A binder for this site on a bacterial DUF5615 domain-containing protein had to fit mixed chemistry: nonpolar patches on helices, a strand edge with backbone groups available for hydrogen bonding, and charged side chains, many of them arginines, that are costly to strip of water.

Target sequence: MTETVHLLADMNISPLTVALMQQQGWDVIRVSDRLPANAPDWEVLRLAREENRVLITHDLDFSSLLAISGWSKPSLITLRLHNVDPDTVARYVDRVLRRFGQRLLEGCAVSVDEQSIRLRPLPIS

Starting design, a 67-residue minibinder: DDDEIPIELYNRLKSKYPKYRDELGGDVDGLTDEEIAEVIKRVLKAIADLLFFDDGDPNVEVVRLND

A model of the two together, with the target as the first chain:
Amino acid sequence: MTETVHLLADMNISPLTVALMQQQGWDVIRVSDRLPANAPDWEVLRLAREENRVLITHDLDFSSLLAISGWSKPSLITLRLHNVDPDTVARYVDRVLRRFGQRLLEGCAVSVDEQSIRLRPLPIS
Amino acid sequence: DDDEIPIELYNRLKSKYPKYRDELGGDVDGLTDEEIAEVIKRVLKAIADLLFFDDGDPNVEVVRLND
Repeated sequence: MTETVHLLADMNISPLTVALMQQQGWDVIRVSDRLPANAPDWEVLRLAREENRVLITHDLDFSSLLAISGWSKPSLITLRLHNVDPDTVARYVDRVLRRFGQRLLEGCAVSVDEQSIRLRPLPIS
Repeated sequence: DDDEIPIELYNRLKSKYPKYRDELGGDVDGLTDEEIAEVIKRVLKAIADLLFFDDGDPNVEVVRLND
């Protein structure tokens, strides 16, 4: 029996990226599936924590909010890509999920750019 | 709560991140909630860079791509 990562896509993630990830078999929902599309960042972070979903976002603020919170969850994937074509983003996220899935289940914050994947465990002290 | 009172979040930032104490300021009298929120946003983005790009931080694992 293999636990799998469940995902929450921030509204700045393209719906096309979400659809591609779903086609690949990932359980991905968008913030607007649960909350108003303009929900504040803390509410988005709380939703991810409550539903035990990894948050995916282009917004740099979430990692800092996690550091302030001291929480061990949710895990976070922050995308710092120059190329944001939906299929390119989906490929990067798929790569992170396949390589770091267990770490994401345990609690970590991940930063992704075209040159590297950077990971630190939660909580951030 | 995402809408933690702006002054409480401001003070937590000053306490936890002394490096940004000058940027956050010591006195918020005369600032609007919008001005405080803007300072907070700017500092949050700066902290995000520190979390992952402080060279030699043993808590950050790096996997290089395209190598």

All structures and outcomes here were predicted computationally, and none was tested by experiment.

In the starting model, the binder's first helix lay against target Ile68, its third helix reached from target Leu60 across to Arg120, and its strand paired with target Ile117 and Leu119. Each variant was built on the baseline, the best design up to that point, and compared with it. Edited residues always belong to the binder.

## Variant 1: position 44

Leu44 to Met changed a third-helix residue that rested on target Asp61, Ser64 and Leu65. Predicted binding was improved, and this became the baseline. Methionine kept the same partners and the backbone hydrogen bond to target Ser64. Its flexible chain may have fitted more easily, but the contacts showed no clear cause.

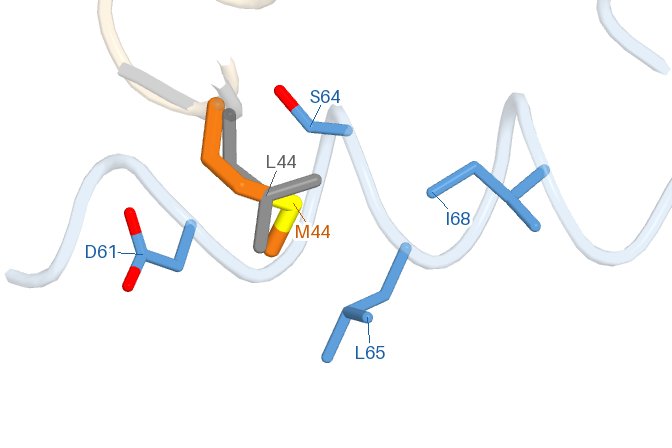
Leu44 to Met beside target Asp61, Ser64, Leu65 and Ile68, with the old side chain gray, the new one orange and the target blue. Dashes in these pictures mark polar contacts in a single prediction; some don't hold up in repeat predictions, and the text doesn't count them.

## Variant 2: position 1

Asp1 to Glu lengthened an N-terminal residue that grazed target Pro40. Predicted binding was essentially unchanged, so the baseline stayed. Glutamate made no lasting contact, and probably just held the same charge out in solvent.

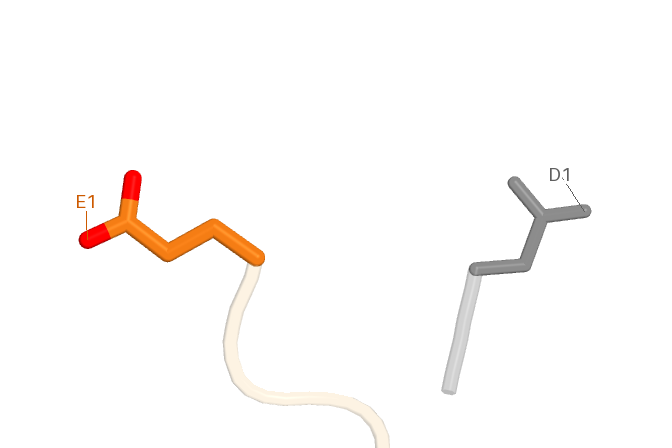
Asp1 to Glu, with the old binder laid onto the new pose and no target residue near enough to draw.

## Variant 3: positions 16, 45 and 52

The edits were Lys16 to Leu, Lys45 to Asp and Phe52 to Asn. Lys16 had hydrogen bonded to the backbone of target Ala67, Lys45 lay on target Leu60, and Phe52 covered target Ala109, Val110, Ser111 and Arg118 through Arg120.

The variant scored far below the baseline, and the model could not place it reliably. Losing the broad aromatic contact was a plausible cause, as was bringing an acid near target Asp61, but the effects could not be separated.

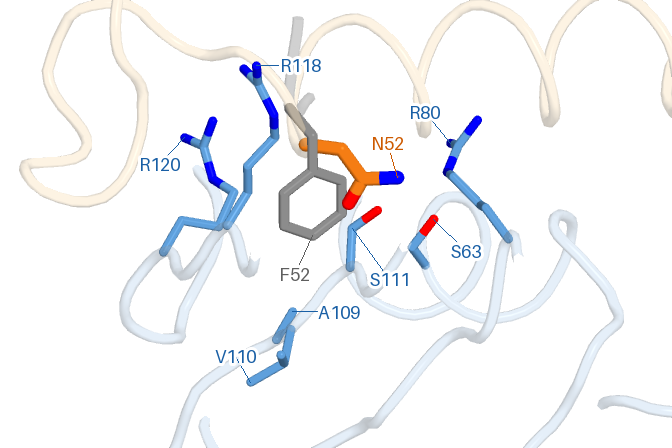
Phe52 to Asn, laid onto the earlier design's pose, near target Ala109, Val110, Ser111, Arg118 and Arg120.

## Variant 4: positions 41, 51 and 62

This variant combined Lys41 to Arg, Leu51 to Met and Val62 to Ala. Lys41 had no stable partner, Leu51 sat among target Ser63, Ala67, Arg120 and Ile124, and Val62 touched target Arg118.

The result was a predicted loss. Arg41 only brushed target Asp61, Met51 no longer reached target Ala67, and Ala62 still met target Arg118. Looser packing at 51 or 62 may have been responsible.

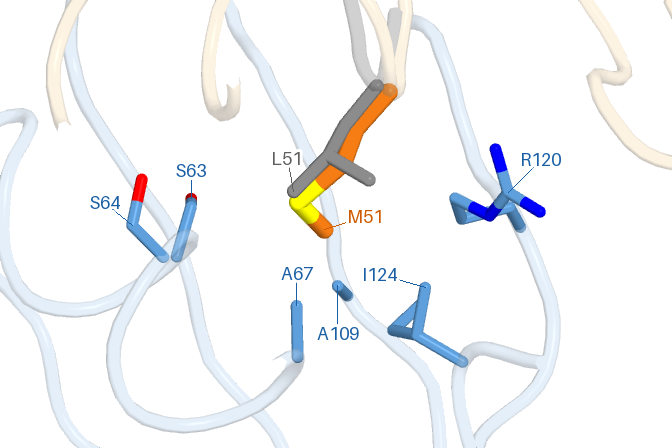
Leu51 to Met among target Ser63, Ala67, Arg120 and Ile124.

## Variant 5: positions 2, 44 and 47

Asp2 to Tyr, Met44 to His and Ile47 to Tyr introduced aromatic rings. Asp2 had no persistent contact, Met44 spanned target Asp61, Ser64 and Leu65, and Ile47 leaned on target Ser64.

The combination was computed to be unfavorable. The binder shifted: Tyr2 found target Ile68, His44 retained only target Ser64, and Tyr47 had no firm partner. Rigid rings may have fitted this helix face less well than aliphatic chains.

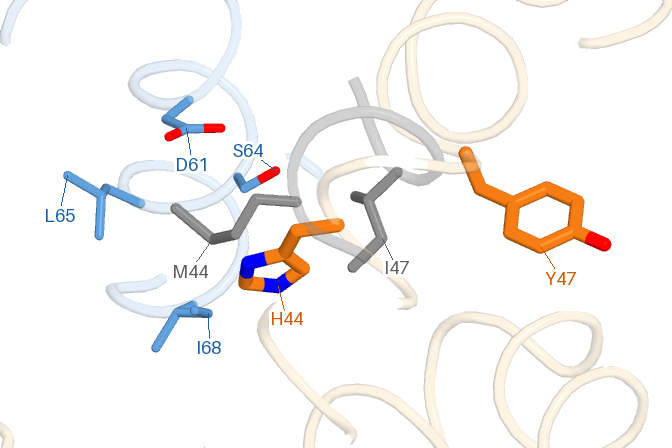
Met44 to His and Ile47 to Tyr near target Asp61, Ser64, Leu65 and Ile68.

## Variant 6: positions 48, 61 and 64

Ala48 to Leu came with Glu61 to Lys and Arg64 to Leu. Ala48 had nestled against target Leu60, Glu61 formed a salt bridge with target Arg103, and Arg64 lay near the like-charged target Arg118.

Predicted binding was reduced. The pose moved, Leu48 made no stable contact, and Leu64 skimmed target Gln115 and Ser116. Lys61 kept its backbone pairing but put a positive charge beside target Arg103. That repulsion, or crowding at 48, could explain the loss.

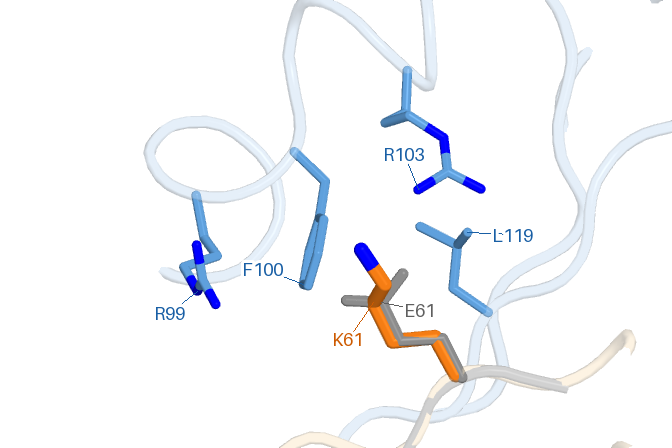
Glu61 to Lys near target Arg99, Phe100, Arg103 and Leu119.

## Variant 7: positions 48, 49 and 51

Ala48 to Gly, Asp49 to Ser and Leu51 to Tyr all fell in the third helix. The old residues had contacted target Leu60, the charge of target Arg80, and the patch around target Ile124, respectively.

A large predicted loss followed, with no dependable binding pose. Glycine may have loosened the helix, serine could not form the salt bridge, and tyrosine may have been too bulky.

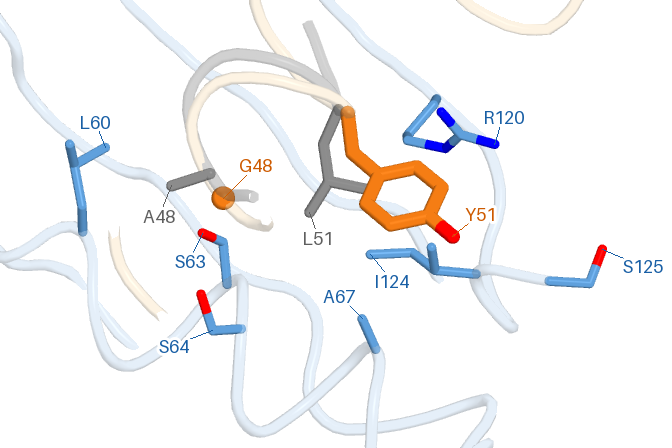
Leu51 to Tyr and Ala48 to Gly near target Leu60, Ser63, Ser64, Ala67, Arg120 and Ile124.

## Variant 8: position 3

Asp3 to Ala removed a charge that paired with target Arg46 but also sat near target Glu43. The variant scored level with the baseline and was not kept. Alanine made only glancing contacts, and the lost attraction and lost repulsion may have cancelled.

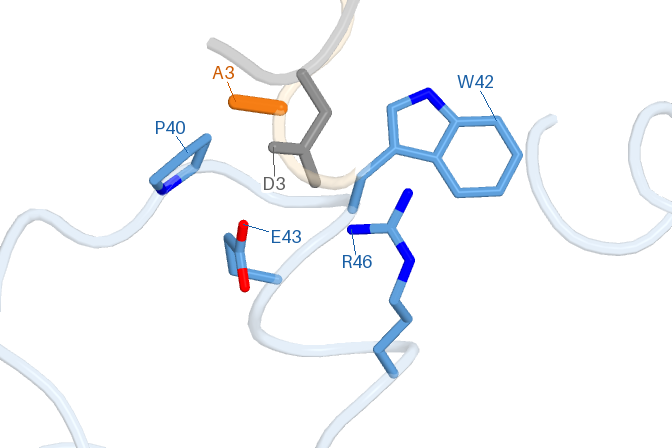
Asp3 to Ala near target Pro40, Trp42, Glu43 and Arg46.

## Variant 9: position 12

Arg12 to His altered a first-helix residue in light contact with target Trp42 and Ile68. The edit was computed to be neutral and was left behind. Histidine settled against target Ile68, but this peripheral contact apparently added little.

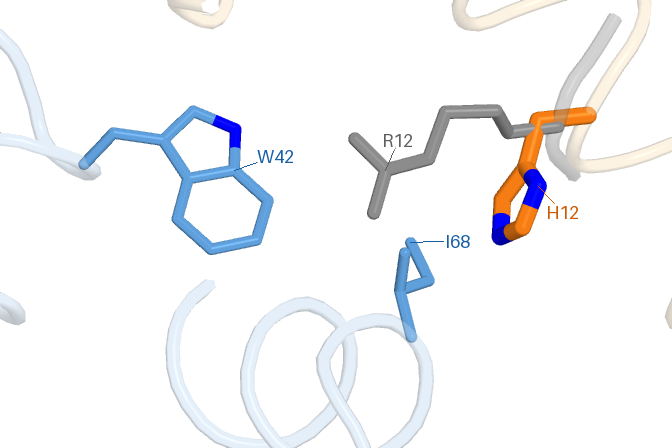
Arg12 to His beside target Trp42 and Ile68.

## Variant 10: positions 17, 47 and 64

The edits were Tyr17 to Phe, Ile47 to Leu and Arg64 to Tyr. Tyr17, in a loop, had just reached target Ala67, Ile47 met target Ser64, and Arg64, on the strand, was close to target Arg118.

Together they gave a predicted gain and formed the new baseline. Phe17 lay against target Ala67 and Ile124, Leu47 stayed on target Ser64, and Tyr64 met target Ser116. Added nonpolar contact and relief of charge repulsion were both plausible contributors.

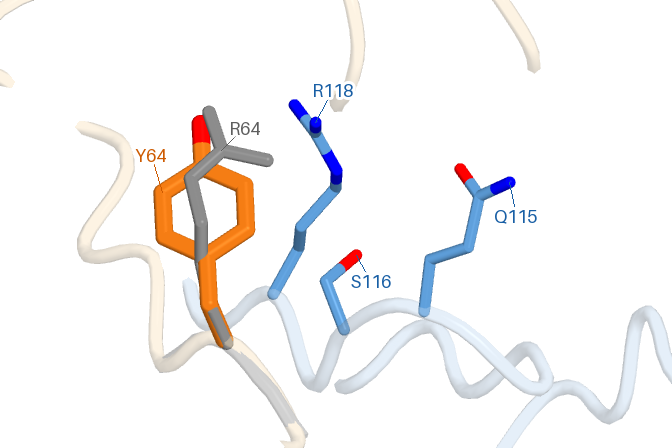
Arg64 to Tyr beside target Gln115, Ser116 and Arg118.

## Variant 11: positions 46, 63 and 67

Ala46 to Lys accompanied Val63 to Ile and Asp67 to Gln. Ala46 had no regular partner, Val63 touched target Arg99 and Phe100, and Asp67 formed a salt bridge with target Arg95.

This variant scored above the baseline and replaced it. Ile63 kept target Phe100 and the backbone pairing with target Ile117, while Lys46 and Gln67 made no lasting contact. Isoleucine may have filled the space better, but the contacts did not explain the gain.

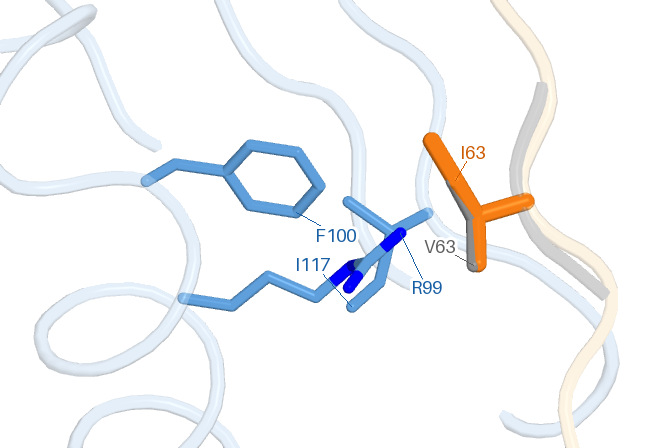
Val63 to Ile near target Arg99, Phe100 and Ile117.

## Variant 12: positions 1, 45 and 48

Asp1 to Ile, Lys45 to Ile and Ala48 to Val added branched nonpolar groups. In this baseline, Asp1 touched target Trp42, Lys45 paired with target Asp61, and Ala48 sat against target Leu60.

Predicted binding was sharply reduced. Ile1 reached target Trp42 and Ser69, Ile45 target Leu60, and Val48 target Leu60 and Ser63. However, the salt bridge was gone and binder Phe53 left target Arg80. Beta-branched residues also tend to suit helices poorly, which may have contributed.

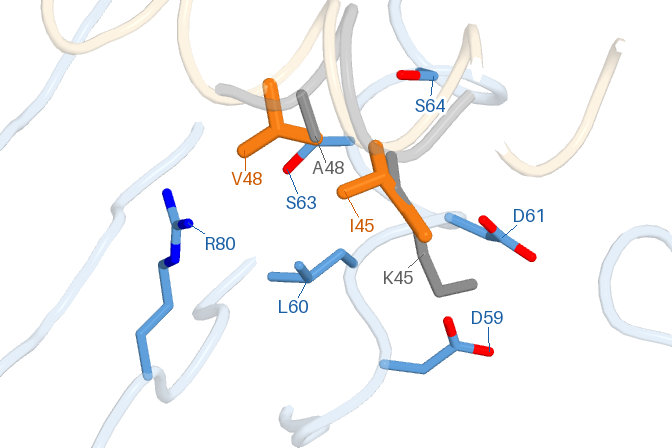
Ala48 to Val and Lys45 to Ile near target Leu60, Asp61, Ser63, Ser64 and Arg80.

## Variant 13: position 53

Phe53 to Asp replaced a ring that lay against target Arg80 and Arg118. This single edit was computed to be strongly unfavorable. Aspartate held neither arginine, although binder Asp55 gained a salt bridge to target Arg118. The arginines probably offered a surface for aromatic stacking and cation–π attraction that a short acid could not use.

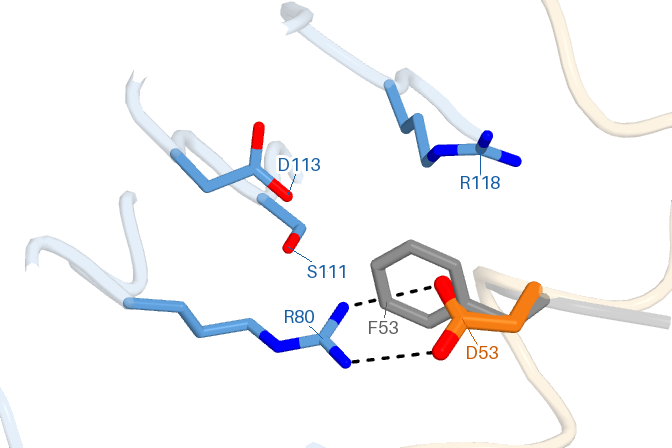
Phe53 to Asp near target Arg80, Ser111, Asp113 and Arg118.

## Variant 14: positions 48, 63 and 65

Ala48 to Leu was combined with Ile63 to Met and Leu65 to Tyr. Ala48 had touched target Leu60, Ile63 target Phe100, and Leu65 target Tyr92 and Gln115 through Ile117.

The predicted loss was large. Yet each new residue reached further: Leu48 to target Ser63, Met63 to target Arg99, and Tyr65 to backbone hydrogen bonds with target Asp113 and Ser116. Binder Asp2 and Lys45 lost their salt bridges. The extra contacts may have reflected crowding more than fit.

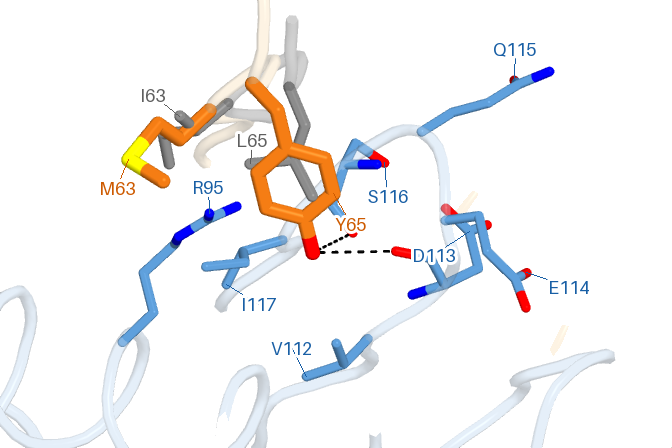
Leu65 to Tyr and Ile63 to Met near target Arg95, Asp113, Gln115, Ser116 and Ile117.

## Variant 15: positions 2, 13 and 51

The edits were Asp2 to Pro, Leu13 to Ile and Leu51 to Lys. Asp2 had contacted target Trp42 and Arg46, Leu13 target Ile68, and Leu51 target Arg120 and Ile124.

The variant scored well below the baseline. Ile13 held its contact, but Pro2 and Lys51 lost theirs. A positive charge beside target Arg120, on a partly nonpolar patch, was a likely but unisolated cause.

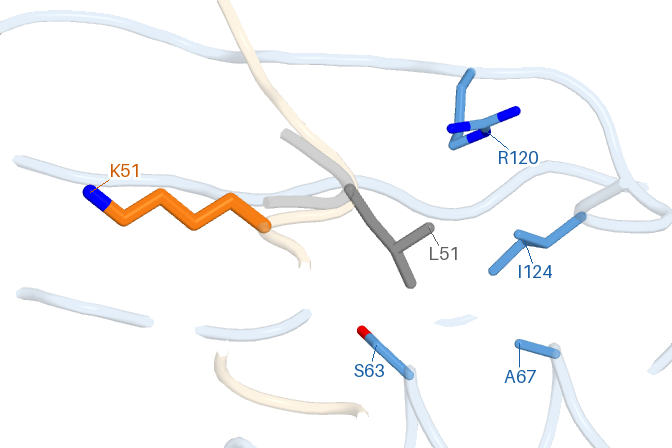
Leu51 to Lys near target Ser63, Ala67, Arg120 and Ile124.

## Variant 16: position 44

Met44 to Leu restored the starting residue against target Asp61, Ser64 and Leu65. Predicted binding was about the same, and methionine stayed. Leucine made the same contacts, suggesting that methionine's earlier advantage depended on the surrounding sequence.

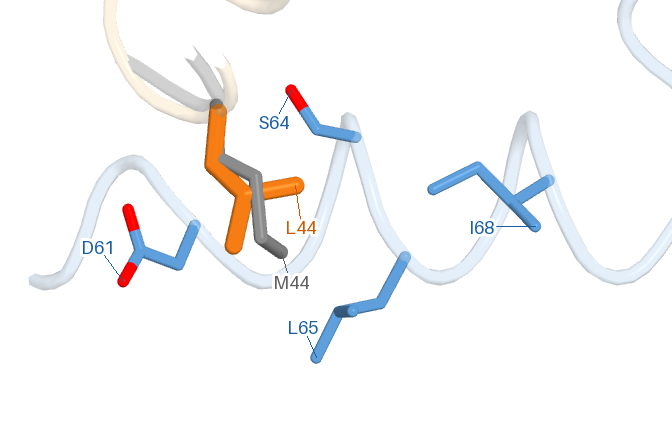
Met44 to Leu beside target Asp61, Ser64, Leu65 and Ile68.

## Variant 17: position 60

Val60 to Leu enlarged a loop residue, just before the strand, that touched target Arg120. The edit was computed to be favorable and was carried forward. Leucine lay on target Arg118 instead, and its longer reach probably let it cover the hydrocarbon part of that side chain.

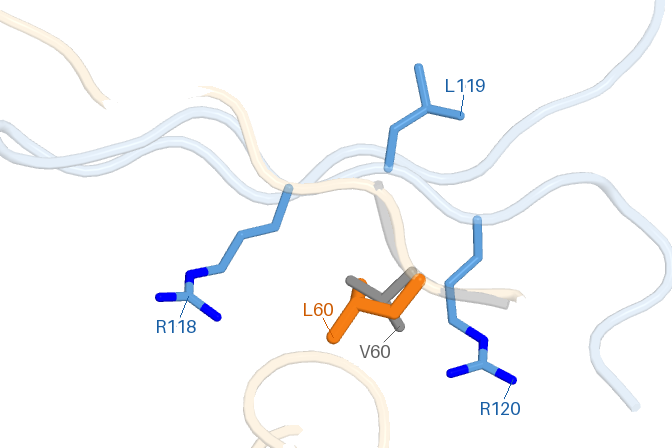
Val60 to Leu beside target Arg118, Leu119 and Arg120.

## Variant 18: positions 13, 53 and 59

Leu13 to Met came with Phe53 to Tyr and Asn59 to Gly. Leu13 had rested on target Ile68, Phe53 on target Arg80 and Arg118, and Asn59 lightly on the stretch around target Arg120.

Predicted binding was greatly reduced. Most contacts survived, and Tyr53 even added a hydrogen bond to target Asp113, so they offered little explanation. Desolvating the hydroxyl or loosening the loop with glycine might have been costly.

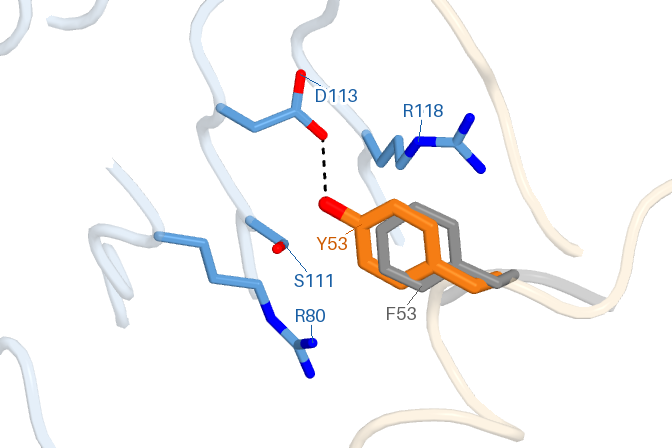
Phe53 to Tyr near target Arg80, Ser111, Asp113 and Arg118.

## The best design and what the predictions favored

Variant 17 was the best overall, scoring far above the start with a confidently modelled interface. It carried Tyr17 to Phe, Leu44 to Met, Ala46 to Lys, Ile47 to Leu, Val60 to Leu, Val63 to Ile, Arg64 to Tyr and Asp67 to Gln.

Final sequence: DDDEIPIELYNRLKSKFPKYRDELGGDVDGLTDEEIAEVIKRVMKKLADLLFFDDGDPNLEVIYLNQ

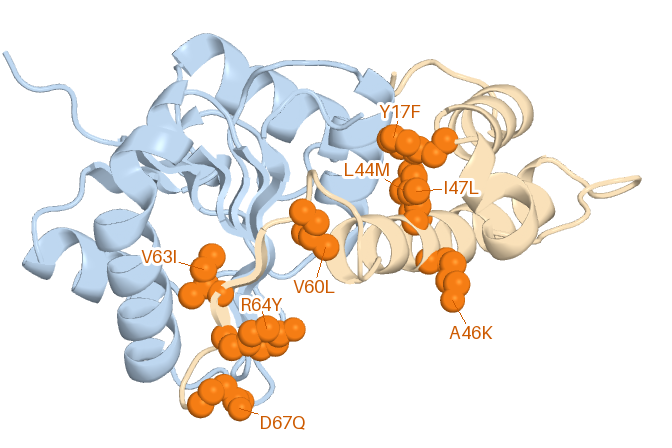
The whole final complex, with the target pale blue, the binder pale orange and side chains that differ from the start as orange spheres.

The predictions favored a binder that covered the target's arginines with nonpolar side chains. Single edits supported Phe53 against target Arg80 and Arg118, and Leu60 against target Arg118. Binder Phe52 and Leu51 extended that surface toward target Ala109 and Ile124. Along the target's helix, the models preferred Met or Leu at binder position 44, an aliphatic residue at 47 and a small Ala48, with Leu13 and Phe17 covering target Ile68 and Ala67. Binder Glu61, Ile63 and Leu65 paired with the target's strand edge, while Asp49, Asp57 and Glu61 met target Arg80, Arg120 and Arg103.

The clearest thing to avoid was an acid in place of binder Phe53. Every variant that replaced binder Ala48, Leu51 or Phe52, removed Lys45, or reversed the charge of Glu61 also brought a predicted loss, though always alongside other edits.